Researcher: A leucine near the end of a helix, close to several charged residues, marks the site on our target, ribosome-binding factor A from Phycisphaerae bacterium.

The target sequence is: MSIRTEKIGSLIRRIVSETLLREVSDPRIDGLVSITKVEVTADLREARVYVSLLGNKNPAPTVLEGLRSATHRFHRELKEQLTMRTVPHVSFHLDESLKKEADVLRKIDEAMGRVPPSEAADDPVADKD

The starting minibinder, 63 residues long, is: QMTQAEKMKELFKEDPELGLEAERLFKRVFESDPDFNSPFIREFLKEIKEEKNKYVERLKKQQ

Modelled complex:
């Protein structure tokens, strides 16, 4: 069920990604930044932009400050390209989901060595008698 | 002061292995949305793929 917030999040991800690639050159951003997901609040007032950092020598907080210094540029592009009366306020957050996902996959590989995926949902005796 | 797109192109020259990781990440990010249709992003991805291919060809020649 994609709702208005999912569509708006996808548009914001595209617009912010392009703006970052084309127009943002803050020296605190000393490597590459990628937008991995955008979560928009149900009231459409806030957009949480999750980023992944690659090749940055500066600490993540410093890189995020560089992104925040360009907030007016991101909002301008959103205002011009979105047809909304109220443009969500953008905030930047470090995306740690790839680390969590890798941990989950590693644990599944550990437990499963070849364990059938249906063990959680397997009930072969549910209908006896 | 370089934009992200300019940094990406230079990265393949200075640190090709990190360039490969970055190419994979940007490709994943932009291709995950089939409606994402920006001429700038398409050209950016095309240029990055060309840099990747040049690096791969250099590796083959060093074999």
């Amino acid at each position: 069920m994609s709702i208005r917030t999912e569509k708006i999040g996808s548009l914001i991800r595209r617009i912010v990604s392009e703006t970052l690639l084309r127009e943002v050159s803050d020296p605190r951003i000393d490597g590459l930044v990628s937008i991995t997901k955008v979560e928009v609040t149900a009231d459409l007032r806030e957009a949480r932009v999750y980023v992944s950092l690659l090749g940055n020598k500066n600490p993540a907080p410093t890189v995020l400050e560089g992104l925040r210094s360009a907030t007016h540029r991101f909002h301008r592009e959103l205002k011009e390209q979105l047809t909304m009366r109220t443009v969500p306020h953008v905030s930047f957050h470090l995306d740690e989901s790839l680390k969590k996902e890798a941990d989950v996959l590693r644990k599944i590989d550990e437990a499963m060595g070849r364990v059938p995926p249906s063990e959680a949902a397997d009930d072969p005796v549910a209908d006896k008698d | 002061q370089m934009t992200q797109a300019e940094k990406m192109k230079e990265l393949f020259k200075e640190d090709p292995e990190l360039g490969l990781e970055a190419e994979r990440l940007f490709k994943r990010v932009f291709e995950s949305d089939p409606d994402f249709n920006s001429p700038f992003i398409r050209e950016f991805l095309k240029e990055i793929k060309e840099e990747k291919n040049k690096y791969v060809e250099r590796l083959k020649k060093q074999q």

Modeller: All structures and binding effects here are computed predictions, not experimental measurements. The starting design has no reliable placement on the target, and it is the running best until something improves on it.

Researcher: The first step combines L18V, A22I, V29I and I41G in the binder. Worth it?

Modeller: Probably not; binding is predicted to fall. Three mutations sit in helix 2 and I41G in helix 3. Glycine can destabilize a helix, but neither design is placed well enough for contacts to explain the decline.

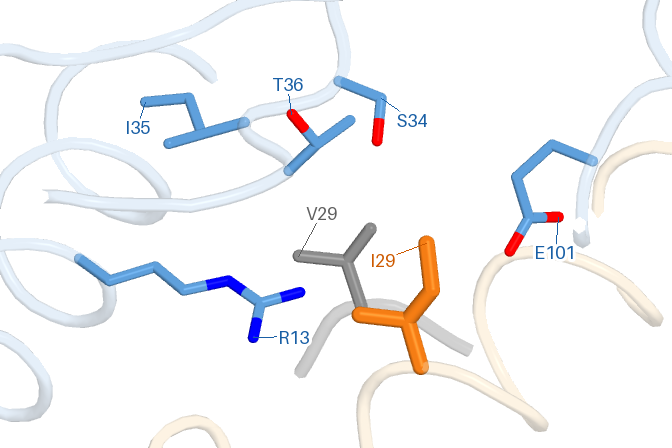
Binder mutation V29I, old side chain gray and new orange, with target R13, S34, I35, T36 and E101 in blue. These views use one predicted model apiece and draw its polar contacts as dashes; the text follows the consensus of the predictions, so the two can differ.

Researcher: Should I expect K7T to boost binding?

Modeller: No, expect about the same. A long, positive side chain in helix 1 becomes short and neutral, and the binding arrangement stays uncertain.

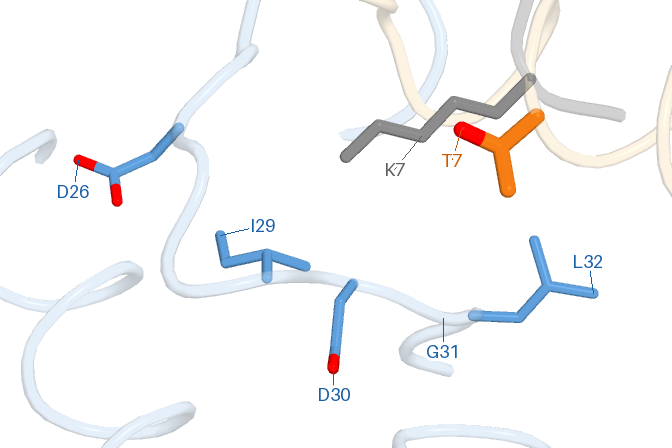
Binder mutation K7T with target D26, I29, D30, G31 and L32.

Researcher: Does L18M turn this into a better or a worse binder?

Modeller: Neither; predicted binding stays comparable. This helix 2 position remains hydrophobic, with no dependable contacts to compare. We keep the starting design.

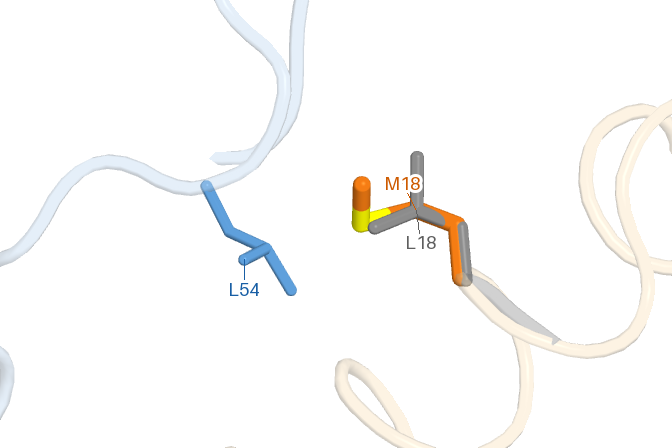
Binder mutation L18M with target L54, the old binder overlaid on the new pose.

Researcher: Do L18Y, F26W, R28Q and F44S together make it a better binder?

Modeller: No, a worse one, by prediction. Helix 2 gains bulk and loses a charge, while helix 3 loses an aromatic ring. Without a trustworthy pose, the cause stays open.

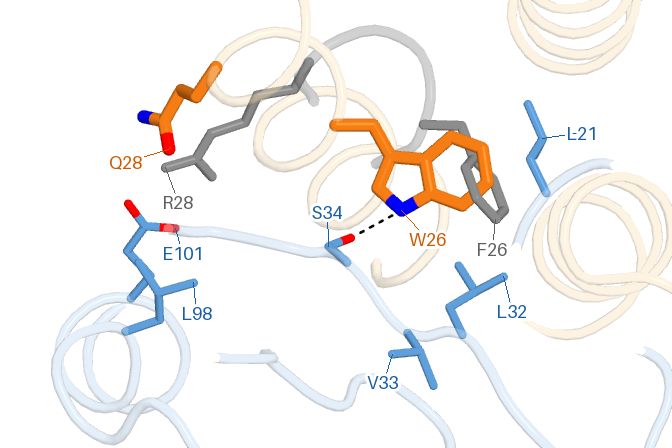
Binder mutations F26W and R28Q with target L21, L32, V33, S34, L98 and E101.

Researcher: Would ordering A5R give me a better binder than I have now?

Modeller: Yes, a better one is predicted. The binder now has a defined pose, in which R5 in helix 1 makes a backbone-to-backbone hydrogen bond with target L21. Alanine has the same backbone groups, so that bond alone doesn't explain why arginine helps. A5R enters the running best.

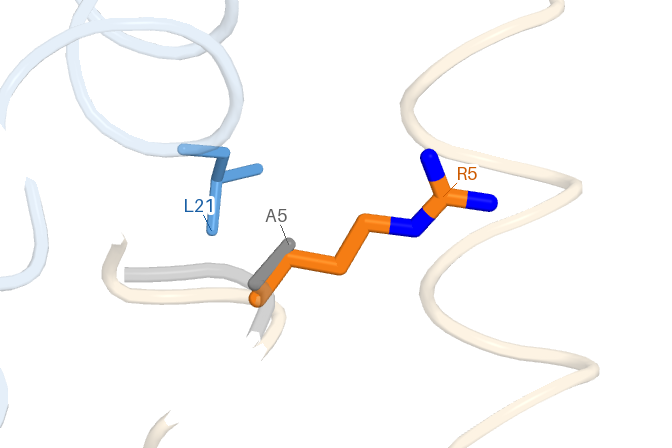
Binder mutation A5R with target L21.

Researcher: I'm thinking about adding F44E. Worth it?

Modeller: Probably not; binding is predicted to fall sharply. F44 in helix 3 rests against target L21, and with glutamate the pose becomes uncertain. A charged carboxylate is probably a poor substitute for a ring covering a hydrophobic leucine.

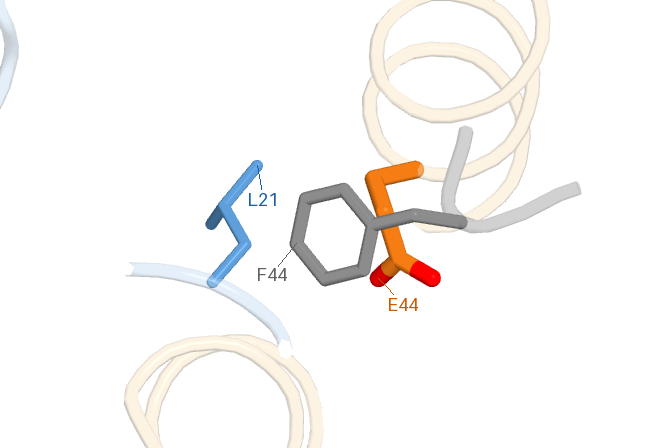
Binder mutation F44E with target L21.

Researcher: Should I expect a boost from V29N, F40W, I41V and K60A?

Modeller: No, expect a decline. In the running best, binder V29 touches target T36 and hydrogen-bonds through its backbone to target R13. In helix 3, F40 lies against target E18, L21 and R22, I41 meets target E18, and K60 has no consistent partner. The variant cannot be placed reliably. Disturbed packing is plausible, but no single mutation can be blamed.

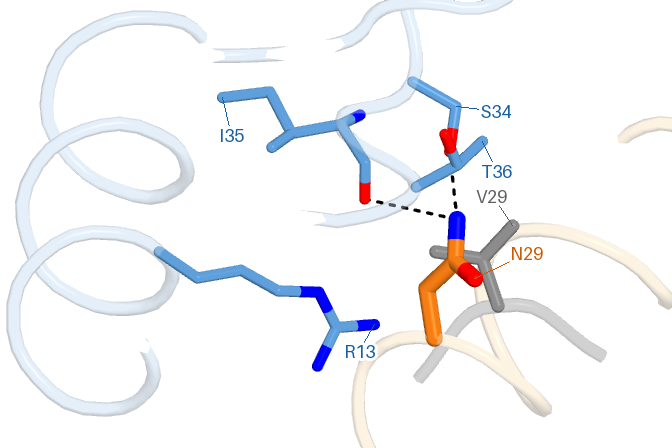
Binder mutation V29N with target R13, S34, I35 and T36.

Researcher: Is the binder better or worse with Q1H, F26I, R28Y and F44L?

Modeller: Much worse, as modelled. Beforehand, the binder's terminal Q1 contacts target P27, F26 meets target L32 and S34, R28 grazes target L98, and F44 covers target L21. Afterwards there is no clear pose. Removing two aromatic rings may cost hydrophobic contact, though this step doesn't isolate that.

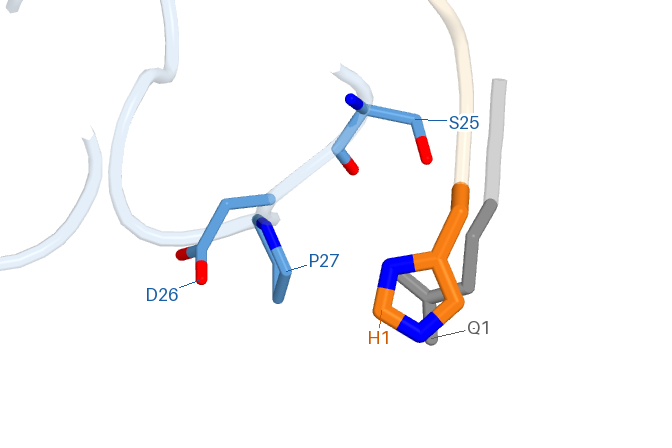
Binder mutation Q1H with target S25, D26 and P27.

Researcher: Does K7E make this a better binder?

Modeller: No, it is predicted to be worse. Binder K7 hydrogen-bonds to the backbone of target I29, and with glutamate the placement is unresolved. Lysine can donate to a backbone carbonyl, whereas glutamate cannot and may be repelled by target D26 and D30. K7T was neutral, but perhaps only because that design had no settled interface to lose.

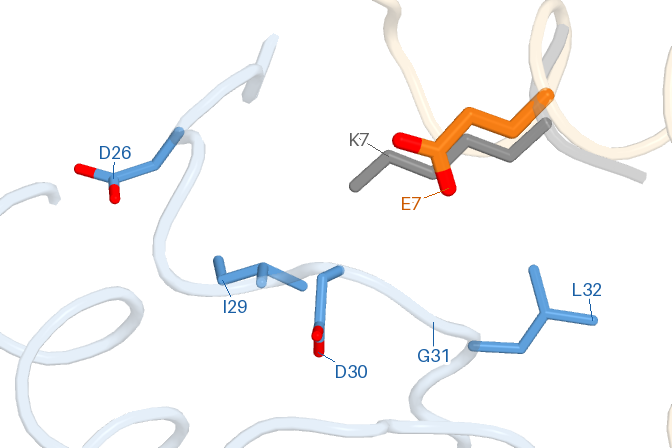
Binder mutation K7E with target D26, I29, D30, G31 and L32.

Researcher: Would ordering S38P get me a better binder?

Modeller: No, expect a worse one. S38, in the loop before helix 3, sits against target R14 and hydrogen-bonds to target E18. Proline only brushes both. It has neither a hydroxyl nor a backbone NH to offer the carboxylate, which likely explains the loss.

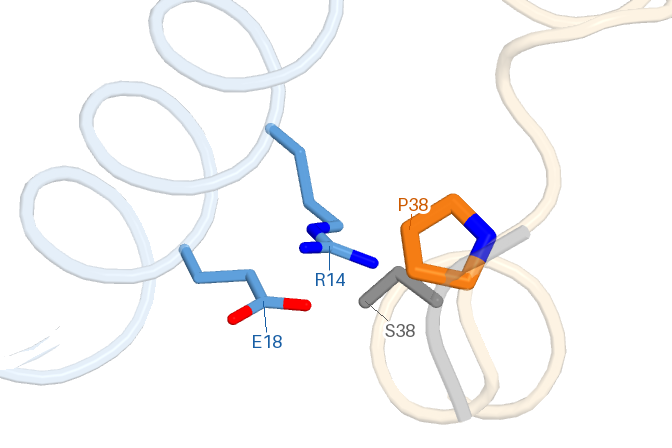
Binder mutation S38P with target R14 and E18.

Researcher: What about L11P in the binder? Worth it?

Modeller: Probably not; weaker binding is predicted. Binder L11 makes only glancing contact with target L32, yet proline leaves the pose in doubt. I suspect it distorts helix 1, which also carries R5 and K7. The running best still has only A5R.

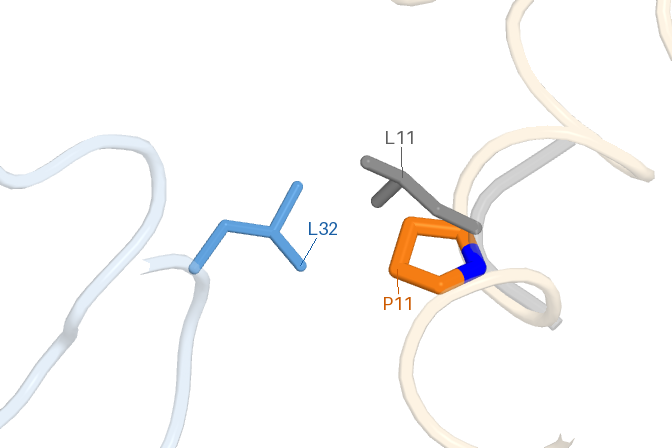
Binder mutation L11P with target L32, the variant overlaid on the earlier design's pose.

Researcher: Should I expect D35E to boost binding?

Modeller: Yes, a large boost is predicted. In the binder's loop, D35 has just a backbone hydrogen bond to target R14. E35 forms salt bridges with target K7 and R14 and lies against target S10, L11 and R14. The extra methylene seems to bring the same charge within reach of this basic patch.

Elsewhere, binder M8 gains contact with target L32, and F36 with target S17. Binder F26 leaves target S34, and V29 loses its target R13 hydrogen bond and T36 contact. D35E joins the running best.

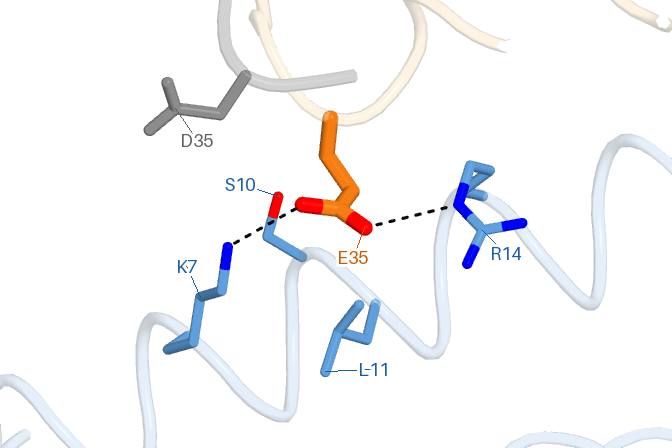
Binder mutation D35E with target K7, S10, L11 and R14, the old binder overlaid on the new pose.

Researcher: Would you judge the binder better or worse with R5S?

Modeller: Far worse, by prediction. The pose that holds R5's backbone against target L21 is no longer dependable. Both alanine and serine fare worse here than arginine, suggesting that the long side chain matters, although the backbone bond doesn't show how.

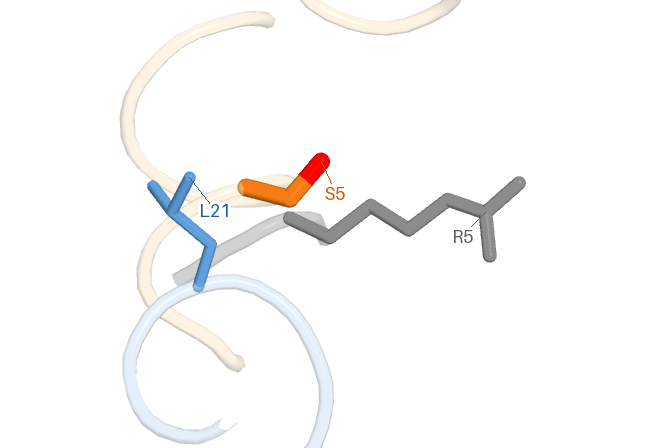
Binder mutation R5S with target L21.

Researcher: Does a step with M8S, L18V, A22N and L25I make a better binder?

Modeller: Yes, in the predictions it does. In helix 2, A22 hardly reaches target L32 and L54, whereas N22 fits against both and hydrogen-bonds to target S34. V18 keeps the contacts with target L54 and G55, and I25 the one with L54. In helix 1, S8 only skims target L21 and L32, where M8 pressed against L32.

Binder Q4 also gains a hydrogen bond to the target G31 backbone, while binder R5 and L11 settle onto target L21 and L32, respectively. Binder T3, Q4 and F26 lose packing with target E23, V33 and L32, respectively. Asparagine's new bond is an attractive explanation, but it isn't isolated. All four mutations carry forward.

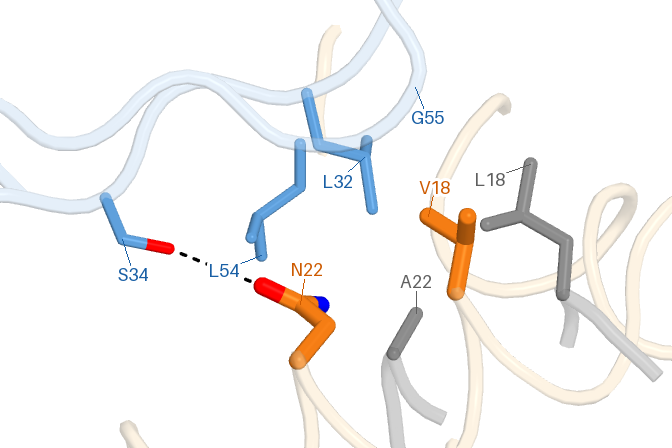
Binder mutations L18V and A22N with target L32, S34, L54 and G55.

Researcher: Would ordering L11F improve on that binder?

Modeller: Yes, better binding is predicted. Binder L11 contacts target L32, while F11 spans target G31 and L32, and binder V18 now reaches L32 too. A broad ring probably suits the backbone that glycine leaves accessible. L11F joins the running best.

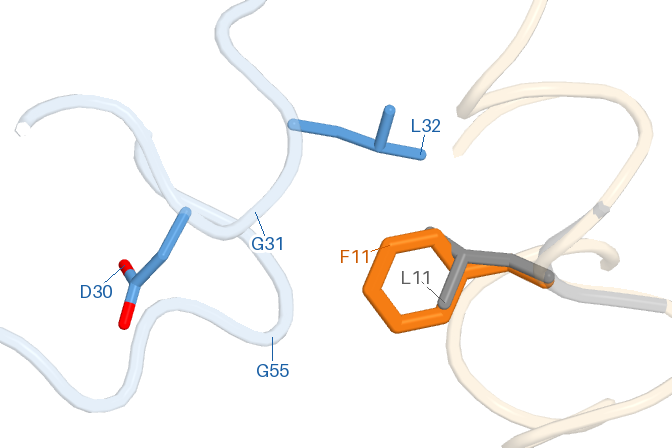
Binder mutation L11F with target D30, G31, L32 and G55, the old binder overlaid on the new pose.

Researcher: I'm considering V29I on its own. Worth it?

Modeller: Not for binding; little change is expected. Either side chain leans on target R13, so the added carbon finds no new partner. Binder N22 loses its hydrogen bond to target S34, which suggests that bond isn't essential. We keep V29.

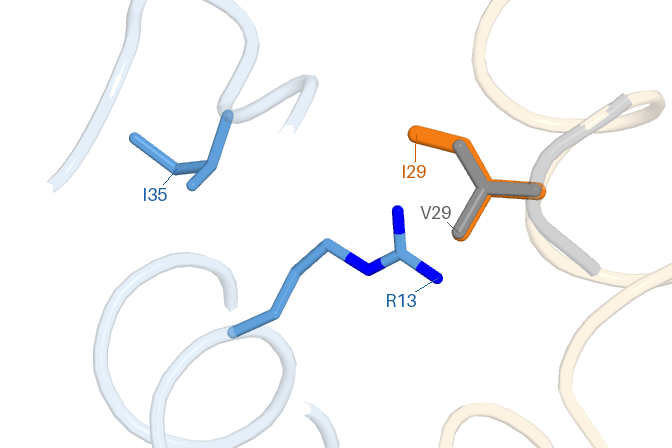
Binder mutation V29I with target R13 and I35.

Researcher: Should I expect Q1H alone to boost binding?

Modeller: No, expect no real change. Glutamine and histidine both lie against target S25 and P27, so the binder's terminus apparently accepts either polar side chain. Q1 stays.

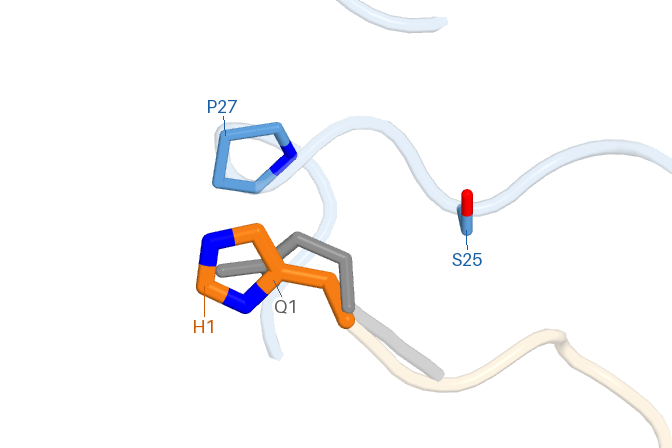
Binder mutation Q1H with target S25 and P27.

Researcher: Does F26Y leave the binder better or worse?

Modeller: Neither; modelled binding is comparable. Both rings reach target L21 from helix 2, and the hydroxyl adds no contact. The ring is probably the useful part, and F26 stays.

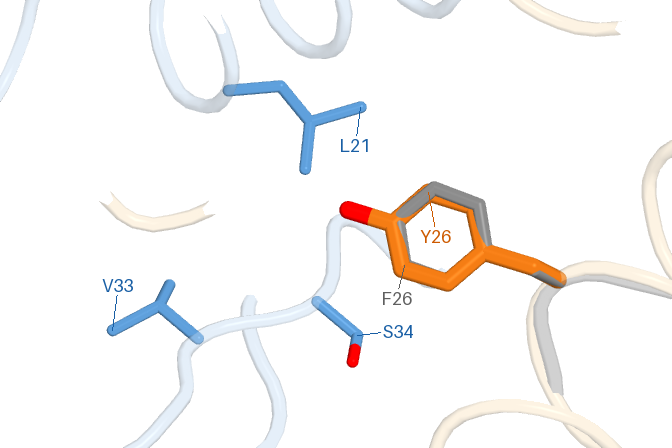
Binder mutation F26Y with target L21, V33 and S34.

Researcher: Do Q4M, E17V, F36Y and I41V make it a better binder?

Modeller: No, a much worse one is predicted. In helix 1, M4 keeps Q4's packing with target L20, L21 and L32 and adds V33, but loses the hydrogen bonds to the target G31 and V33 backbone. In helix 2, E17V removes a faint contact with target R106. Binder F36 lies along target R13, R14 and S17, whereas Y36 meets target L11 and R14 and hydrogen-bonds to target E18. V41 still touches that glutamate.

The pose shifts, bringing binder F30 onto target R14, S17 and E18. Binder R5 loses its packing with target L21, and N22 its contacts with target S34 and L54. Losing Q4's amide or adding the tyrosine hydroxyl could drive this, but their effects aren't separated. None of these mutations is kept.

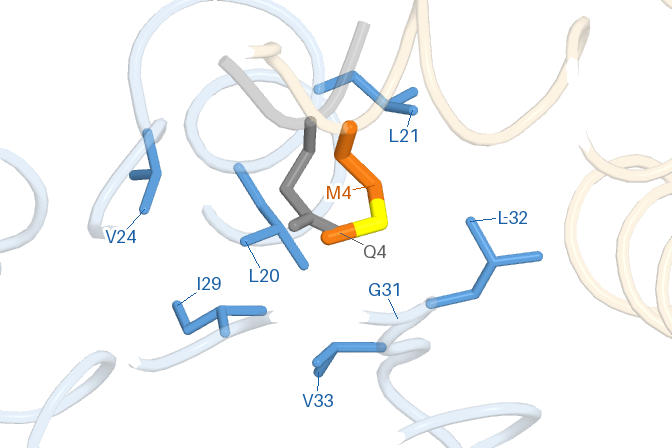
Binder mutation Q4M with target L20, L21, V24, I29, G31, L32 and V33.

Researcher: Which design is best overall?

Modeller: The one carrying A5R, M8S, L11F, L18V, A22N, L25I and D35E. It is predicted to bind far better than the start, with a confidently modelled interface.

Its sequence is: QMTQREKSKEFFKEDPEVGLENERIFKRVFESDPEFNSPFIREFLKEIKEEKNKYVERLKKQQ

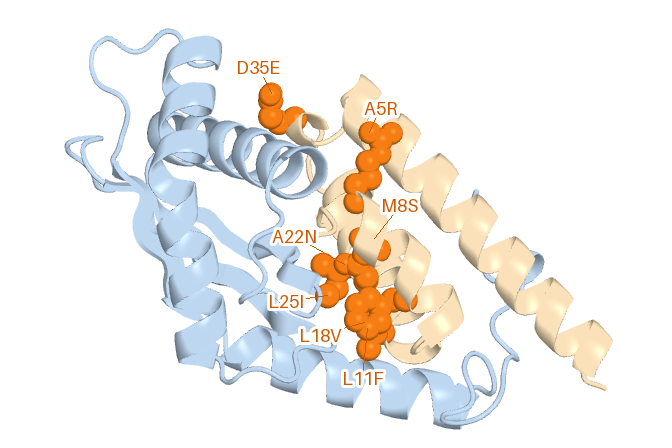
The final complex, with the target pale blue, the binder pale orange and side chains that differ from the start as orange spheres.

Researcher: What does this target want from a binder?

Modeller: The predictions favor hydrophobic cover for the target's leucines. Binder F26, F40 and F44 surround target L21, joined by arginine at position 5, and tyrosine also serves at 26. Phenylalanine at binder position 11 covers target G31 and L32, while V18 and N22 meet target L32 and L54.

Around that patch, they favor polar groups with enough reach. Glutamate does much better than aspartate at binder position 35, opposite target R14. Binder D33 and R28 form salt bridges with target R13 and E101, respectively, though neither is tested alone. Hydrogen-bonding side chains suit binder positions 4 and 7, facing the target's backbone, and 38, facing target E18.

They disfavor a small residue at binder position 5, glutamate at 7 or 44, and proline at 11 or 38.